Reading a minibinder's interface with Immunity protein 22

The surface this binder covers on Immunity protein 22, from Bacillaceae, is a patchwork of loops, strands and helices. It is rich in aromatic rings, mostly tyrosines, with acidic side chains scattered around them. A 92-residue minibinder meets it mainly through its fourth and fifth helices. Nothing here is measured at the bench: every structure and every effect on binding is a model's prediction.

The target sequence: MENINRILSDFATVNEYDGVGNDYRLYLLSENTQEDICKLIKKDIKATSHDTIELIKLKEWQRDFLSCSFPESEEYWFGTIPHGYDLNGLKPKEFIIEQLLTVFEQGIEDVYLVEVDIGDYYACSYEDYVFKTNKGIYYLSMQVHD

The starting binder: SGSPDELEAVAEREGGGDAQFEFIEALRRLGDDGREIAQLLADMLLGRATLSARETVERILELANKQPNAKELKRQFNDFMPWVFFVLRAQQ

In silico complex, binder last:
């Protein structure tokens, strides 16, 4: 967990626009895989009962990851490679997928794109995912804040 | 009004796609509120912003939430914003 979050932080830093910050994190929402994912997300982000969270299940998540939200998603979040990184000929998306597969060696069961409809501020830009795994329900957050 | 036209001109120059032009057309239908949203985004892209990025987003959400189609507008706005930061990063 700490290694992938260090990688995510390094990519966030080199891909940010000056004057606003990038924040990429992978974290546990719940060890209970039976729990309602939308309820967990609303609690985590402190959404009100009038806010809505939509989950879009990714049919083939390794293909759909960083390509289903908008066309340049991979370039936008991960297009600049941190200094000292060697991706061994992998594209940034492929490299991040390999890191995720390493973290969840027991398997990733389902992946969802998260769409947030909050009446107040959430982020300047965001692309959030839920990973339902044998180890629990995890949240991947990639956001622009200032 | 000129604000949606100005934002459209920026999108034409800076490689906006279908999502950007669809949102601009949605803004044209909102009258004064749409013109204000377009102005805020144009100012951001043209280096004229007096608001922070957070303040800009907060104001746009306030205006979008007033509309009967608020949910759809916010979804279109979320598709629009990555292009904004992509353009801004290319300029720095």
């Amino acid at each position: 967990m700490e290694n992938i979050n260090r990688i995510l932080s390094d990519f966030a830093t080199v891909n940010e626009y000056d004057g606003v910050g990038n924040d990429y994190r992978l974290y546990l929402l719940s060890e209970n895989t039976q729990e309602d994912i939308c309820k967990l997300i609303k609690k985590d982000i402190k959404a009100t009962s009038h806010d809505t969270i939509e989950l879009i299940k990714l049919k083939e998540w390794q293909r759909d990851f960083l390509s289903c939200s908008f066309p340049e998603s991979e370039e936008y979040w991960f297009g600049t490679i941190p200094h000292g990184y060697d991706l061994n000929g992998l594209k940034p998306k492929e490299f991040i997928i390999e890191q995720l597969l390493t973290v969840f060696e027991q398997g990733i069961e389902d992946v969802y794109l998260v769409e947030v409809d909050i009446g107040d501020y959430y982020a300047c830009s965001y692309e959030d995912y839920v990973f339902k795994t044998n180890k629990g329900i995890y949240y991947l957050s990639m956001q622009v804040h200032d | 009004s000129g604000s949606p036209d100005e934002l459209e001109a920026v999108a034409e120059r800076e490689g906006g796609g279908d999502a950007q032009f669809e949102f601009i057309e949605a803004l044209r239908r909102l009258g004064d509120d749409g013109r204000e949203i377009a102005q805020l985004l144009a100012d951001m892209l043209l280096g004229r912003a007096t608001l922070s990025a957070r303040e800009t987003v907060e104001r746009i959400l306030e205006l979008a939430n007033k509309q009967p189609n608020a949910k759809e507008l916010k979804r279109q706005f979320n598709d629009f914003m990555p292009w904004v930061f992509f353009v801004l990063r290319a300029q720095q």

Each trial makes one mutation in the working design, the best-ranked binder up to that point.

The first trial is Glu58Asp, in the binder's fourth helix. Glu58 rests against the target's Tyr121, close to the like-charged Asp120. With this mutation, predicted binding suffers badly, and glutamate stays. The model cannot place the variant on the target with confidence, so its contacts are unknown. Aspartate keeps the charge but is one carbon shorter, which suggests that reach toward the tyrosine matters.

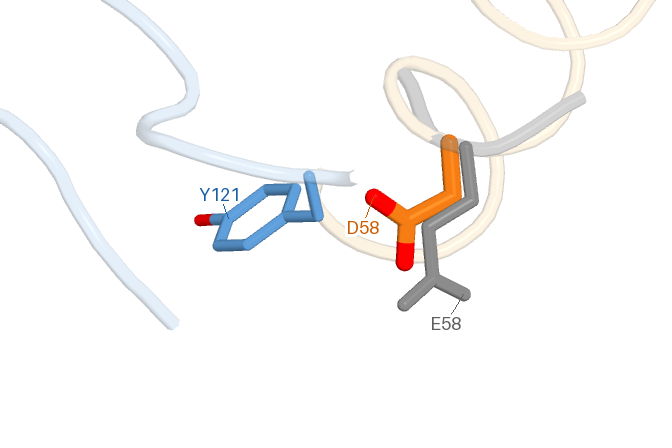
Glu58Asp laid onto the earlier design's pose, with the old side chain in gray, the new one in orange and the target's Tyr121 in blue. Each close-up shows one of several predicted models, with close polar atoms joined by dashes; the discussion ignores those that don't recur across predictions.

Asp79Asn changes a fifth-helix residue that only grazes the target's Ser69. It greatly improves predicted affinity and joins the working design. Asn79 hydrogen bonds to the backbone of Ser69 and leans on the target's Phe70, while the binder's Asn78 now bonds to the backbone of target Tyr126. The likely reason is that an amide can donate a hydrogen bond where a carboxylate cannot, and shedding a negative charge may also suit this acidic surface.

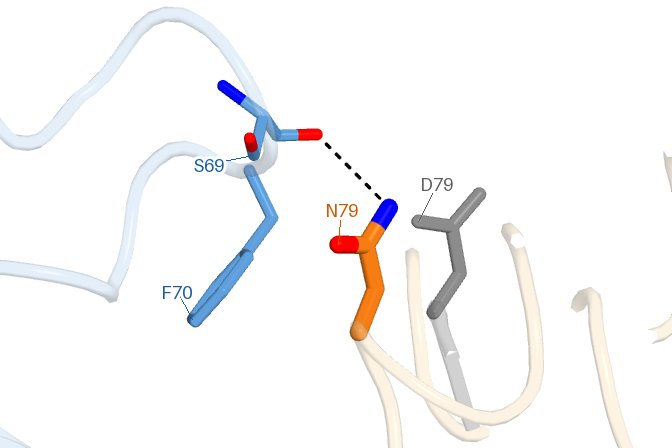
Asp79Asn beside the target's Ser69 and Phe70.

Farther along that helix comes Arg89Lys. The arginine bonds to the backbone of the target's Asn15 and lies across Asn15, Glu16 and Tyr17. In this binder, the swap is predicted to reduce binding, so arginine remains. Lysine bonds to the target backbone at Asn15 and Tyr76, but packs only against Tyr17. Since the charge is unchanged, arginine's broad, flat tip probably makes the difference.

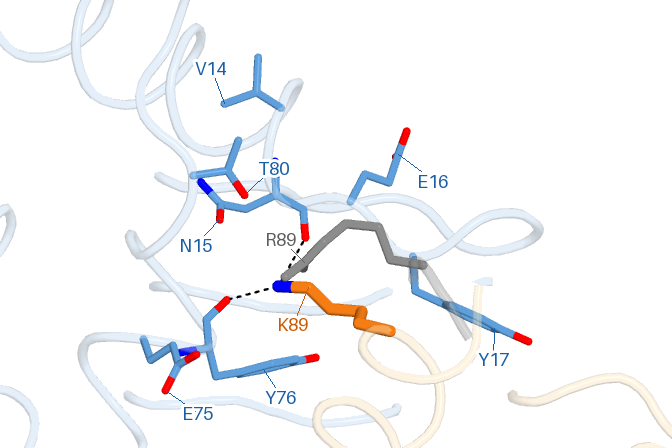
Arg89Lys among target residues including Asn15, Glu16, Tyr17 and Tyr76.

Lys74Gln replaces a fifth-helix lysine that forms a salt bridge with the target's Asp117. The variant's computed affinity is far lower than the working design's, and it is set aside. Glutamine still touches Asp117 but has no charge to pair with it, and the binder's Asn78 and Asn79 lose their bonds to the target backbone. The salt bridge may help hold this stretch of helix in place.

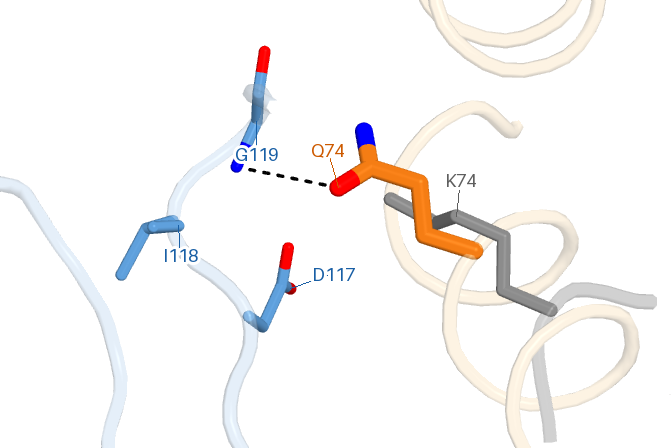
Lys74Gln with the target's Asp117, Ile118 and Gly119.

In the fourth helix, Ala53Phe alters a residue that sits against the target's Asp146 and hydrogen bonds to it through its own backbone. Phenylalanine in this part of the interface is expected to disfavor binding, so alanine is kept. The ring retains those contacts and reaches the target's Tyr17 and Val20, but the binder's Arg54 stops packing against Asp146, and contacts shift around its Asn78 and Asn79. The extra bulk seems to change how the binder sits.

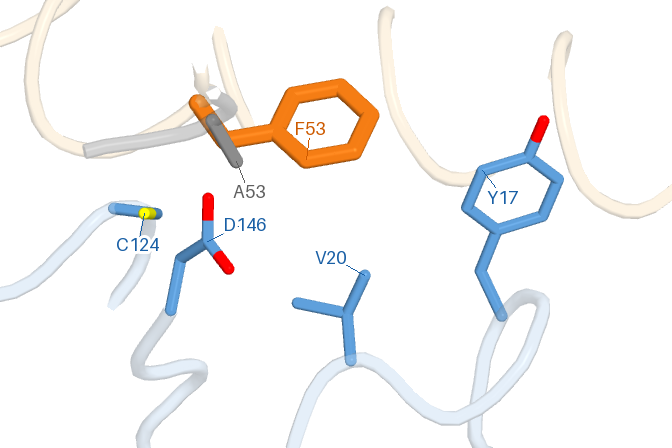
Ala53Phe near the target's Tyr17, Val20, Cys124 and Asp146.

Asn78Glu concerns the fifth-helix asparagine that lies against the target's Tyr126 and bonds to its backbone. The model says the mutation greatly weakens the interface, and it is dropped. No reliable bound arrangement emerges, so any explanation is tentative. Glutamate is longer, cannot donate a hydrogen bond from its side chain, and brings negative charge to an already acidic target.

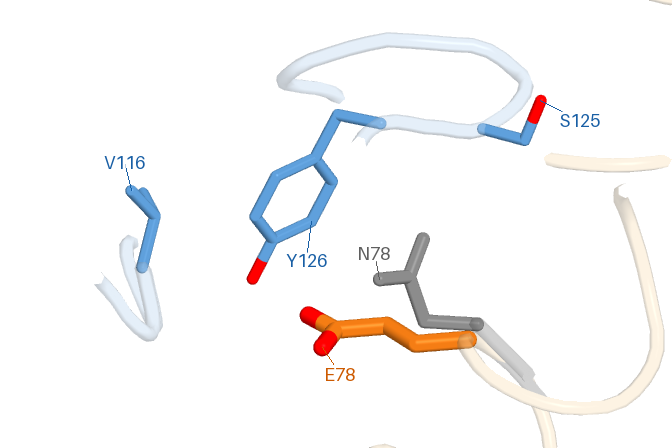
Asn78Glu laid onto the earlier design's pose, with the target's Val116, Ser125 and Tyr126.

Ala53His returns to the alanine beside the target's Asp146. Here, modelled binding suffers heavily, and alanine again stays. Histidine keeps the Asp146 contacts and touches the target's Val20, but the binder's Asn78 and Asn79 both lose their bonds to the target backbone. Both rings tried here add local contact yet rank below alanine, suggesting that the position suits a small side chain.

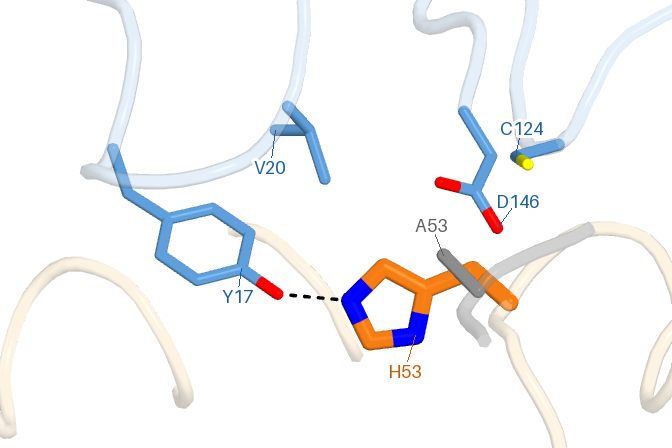
Ala53His with the target's Tyr17, Val20, Cys124 and Asp146.

Leu88Tyr, late in the fifth helix, changes a leucine resting on the target's Tyr17. It sharply weakens predicted affinity and is not carried forward. The new ring touches the same Tyr17, while the binder's Asn78 and Asn79 give up their bonds to the target backbone. A larger, stiffer side chain may nudge the helix enough to disturb contacts several turns away.

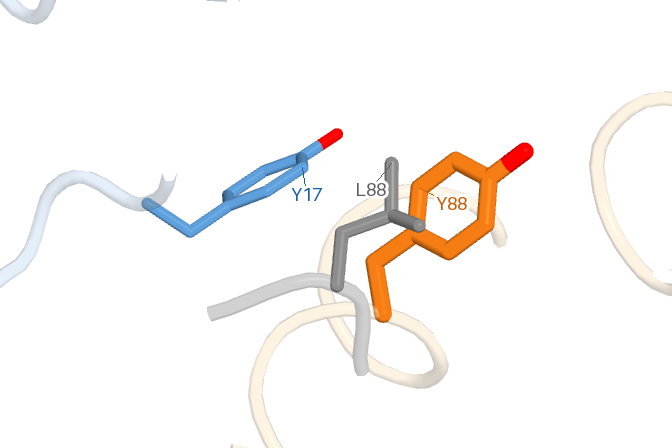
Leu88Tyr next to the target's Tyr17.

Gln20Trp moves to the binder's second helix, where glutamine just brushes the target's Tyr76. In this binder, tryptophan reduces computed binding, so glutamine is retained. Trp20 settles against the target's Phe70, but the binder's Asn79 loses both that ring and its bond to target Ser69. The new contact appears to displace more useful ones.

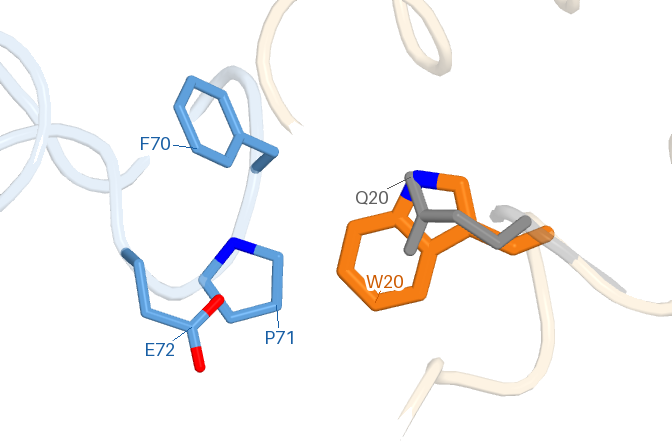
Gln20Trp, with the old binder laid onto the new pose, beside the target's Phe70, Pro71 and Glu72.

Pro82Lys falls in the middle of the fifth helix, where proline nestles among the target's Phe70, Tyr76, Trp77 and Ser125. This variant's predicted affinity is higher, and it becomes the working design, with Asn79 still in place. Lysine keeps the aromatic contacts and adds a hydrogen bond to the target's Ser69 and a salt bridge to its Glu127. It probably serves two roles, with its carbon chain lining the rings and its charged tip reaching polar partners.

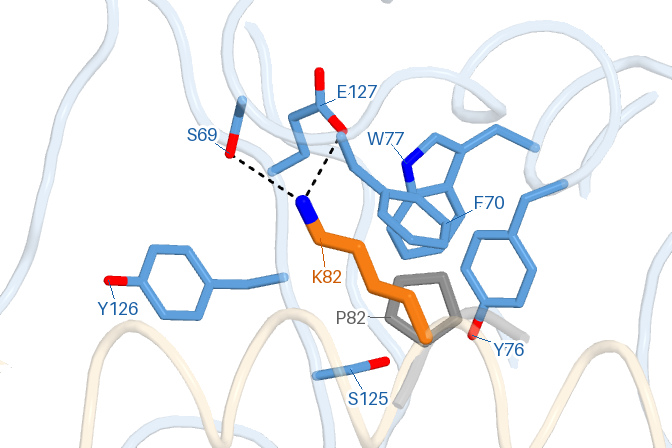
Pro82Lys among target residues including Ser69, Phe70, Tyr76, Trp77 and Glu127.

Lys82Gln replaces that new lysine, which spans the target's aromatic cluster, Ser69 and Glu127. Glutamine at this spot is predicted to disfavor binding, so lysine stays. It still meets Phe70 and Tyr76 but loses Trp77, the hydrogen bond and the salt bridge. A neutral amide seems to give up lysine's polar contacts without offering better packing in return.

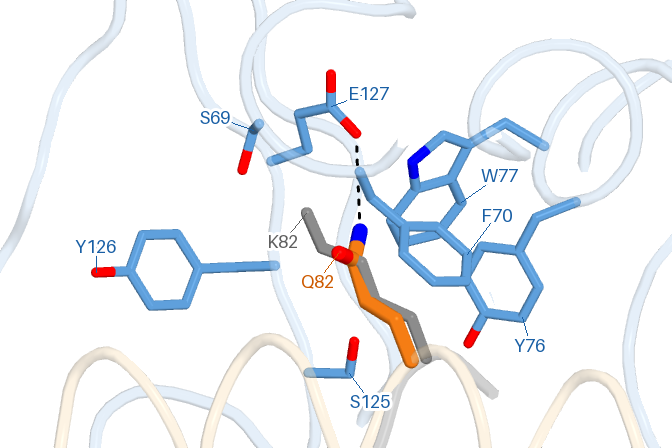
Lys82Gln among target residues including Ser69, Phe70, Tyr76, Trp77 and Glu127.

One turn along is Phe85Val. The phenylalanine is surrounded by the target's Tyr17, Val20, Tyr76, Cys124, Ser125 and Val144. According to the model, valine leaves the interface far weaker, and the ring is kept. Val85 reaches only Tyr17 and Tyr76. It is hydrophobic too, but presumably too short to fill a pocket built from several separate stretches of the target.

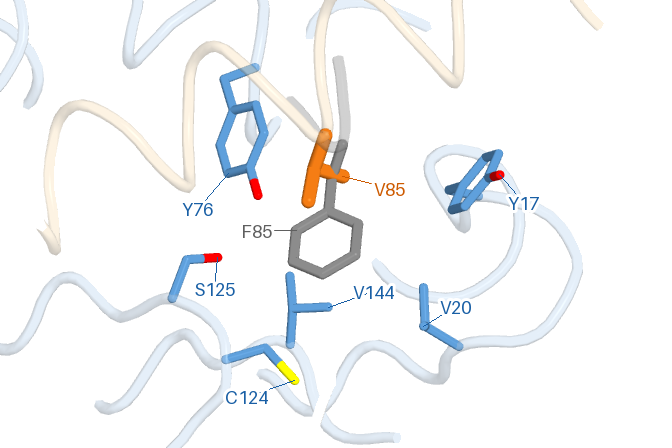
Phe85Val with the target's Tyr17, Val20, Tyr76, Cys124, Ser125 and Val144.

Met81Leu changes a fifth-helix methionine in only glancing contact with the target's Cys124 and Ser125. Predicted binding suffers greatly, and methionine remains. Leucine packs against Cys124, while the binder's Phe85 loses target Val20 and its Arg89 loses target Glu16. A branched side chain may fit less easily than flexible methionine, though these small shifts do not explain so large a drop.

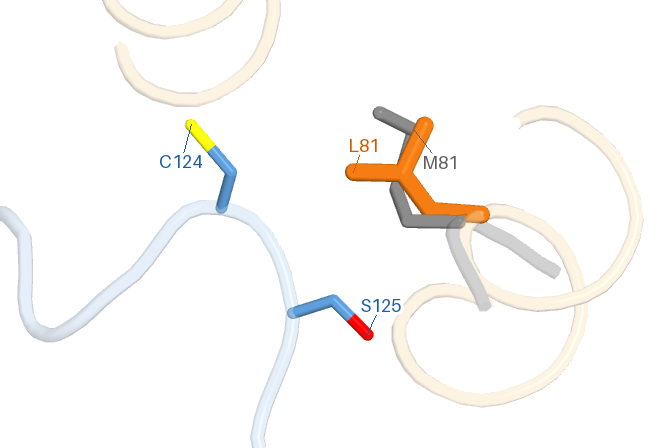
Met81Leu beside the target's Cys124 and Ser125.

Lys82Ile revisits the lysine that lies along the target's Phe70, Tyr76 and Trp77 and bonds with Ser69 and Glu127. It leaves predicted affinity about as it is, and the working design keeps lysine. Isoleucine loses the polar bonds but holds all those rings and adds the target's Ser73. The salt bridge therefore looks dispensable, perhaps because isoleucine supplies hydrophobic packing that neither proline nor glutamine matches.

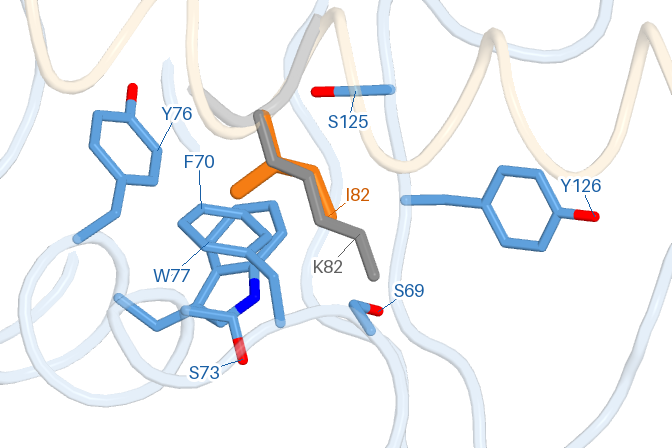
Lys82Ile among target residues including Phe70, Ser73, Tyr76 and Trp77.

Gln92Ile sits at the binder's C-terminus, where glutamine bonds to the target backbone at Glu16 and Asp18 and touches Tyr17 and Asp18. In this binder, the mutation is expected to reduce binding, and it is left out. Isoleucine keeps only the Tyr17 contact. The backbone of this target loop apparently favors a partner that can hydrogen bond.

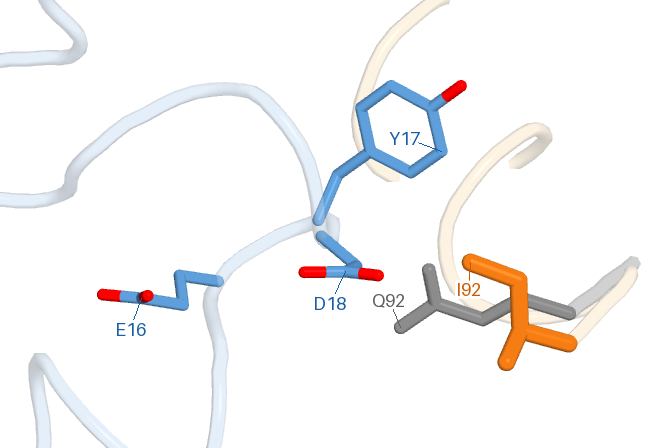
Gln92Ile with the target's Glu16, Tyr17 and Asp18.

Asn78Trp replaces the asparagine that touches the target's Tyr126 and bonds to its backbone. The variant's modelled affinity is lower than the working design's, so asparagine stays. Tryptophan covers the target's Ala123 and Tyr126 but forfeits the hydrogen bond. Together with the glutamate result, this suggests that a compact, neutral amide suits the site better than bulk or negative charge.

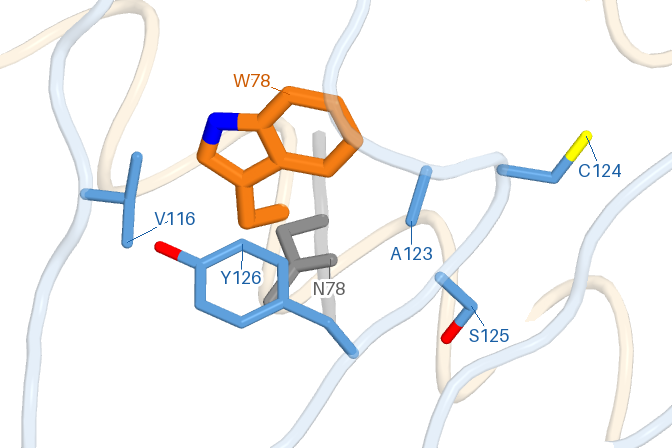
Asn78Trp near the target's Val116, Ala123, Cys124, Ser125 and Tyr126.

The best design overall is Asp79Asn/Pro82Lys. It ranks far above the starting binder in predicted binding, and its interface is modelled with confidence.

Its sequence: SGSPDELEAVAEREGGGDAQFEFIEALRRLGDDGREIAQLLADMLLGRATLSARETVERILELANKQPNAKELKRQFNNFMKWVFFVLRAQQ

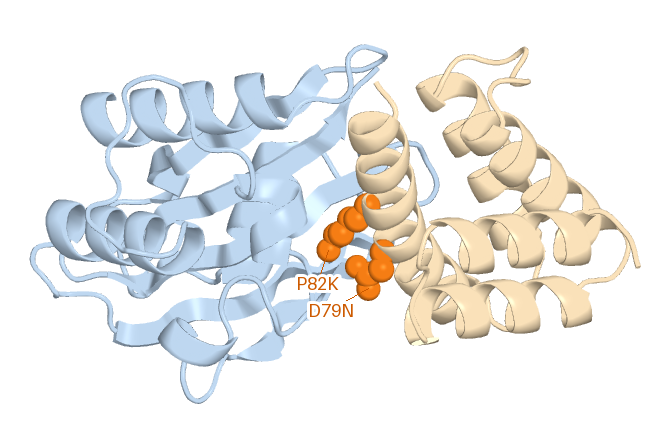
The whole final complex, with the target in pale blue, the binder in pale orange and the Asp79Asn/Pro82Lys side chains as orange spheres.

For this target, the predictions favor a binder whose fifth helix combines a hydrophobic anchor with well-placed polar groups. Binder position 85 wants a large ring for the pocket around the target's Tyr17, Tyr76 and Val144, flanked by methionine at 81 and leucine at 88. Asparagines at 78 and 79, arginine at 89 and glutamine at 92 supply hydrogen bonds to the target backbone. Position 74 favors a positive charge facing the target's Asp117, and position 82 takes either lysine or isoleucine against the aromatic cluster. On the fourth helix, the preference is for alanine at 53 and the full length of glutamate at 58.

The predictions argue against acidic residues at binder positions 78 and 79, against shrinking the anchor at 85, and against bulky rings at 20, 53, 78 or 88. Such rings can add local contact, but on this surface they tend to cost hydrogen bonds to the target backbone that appear to be worth more.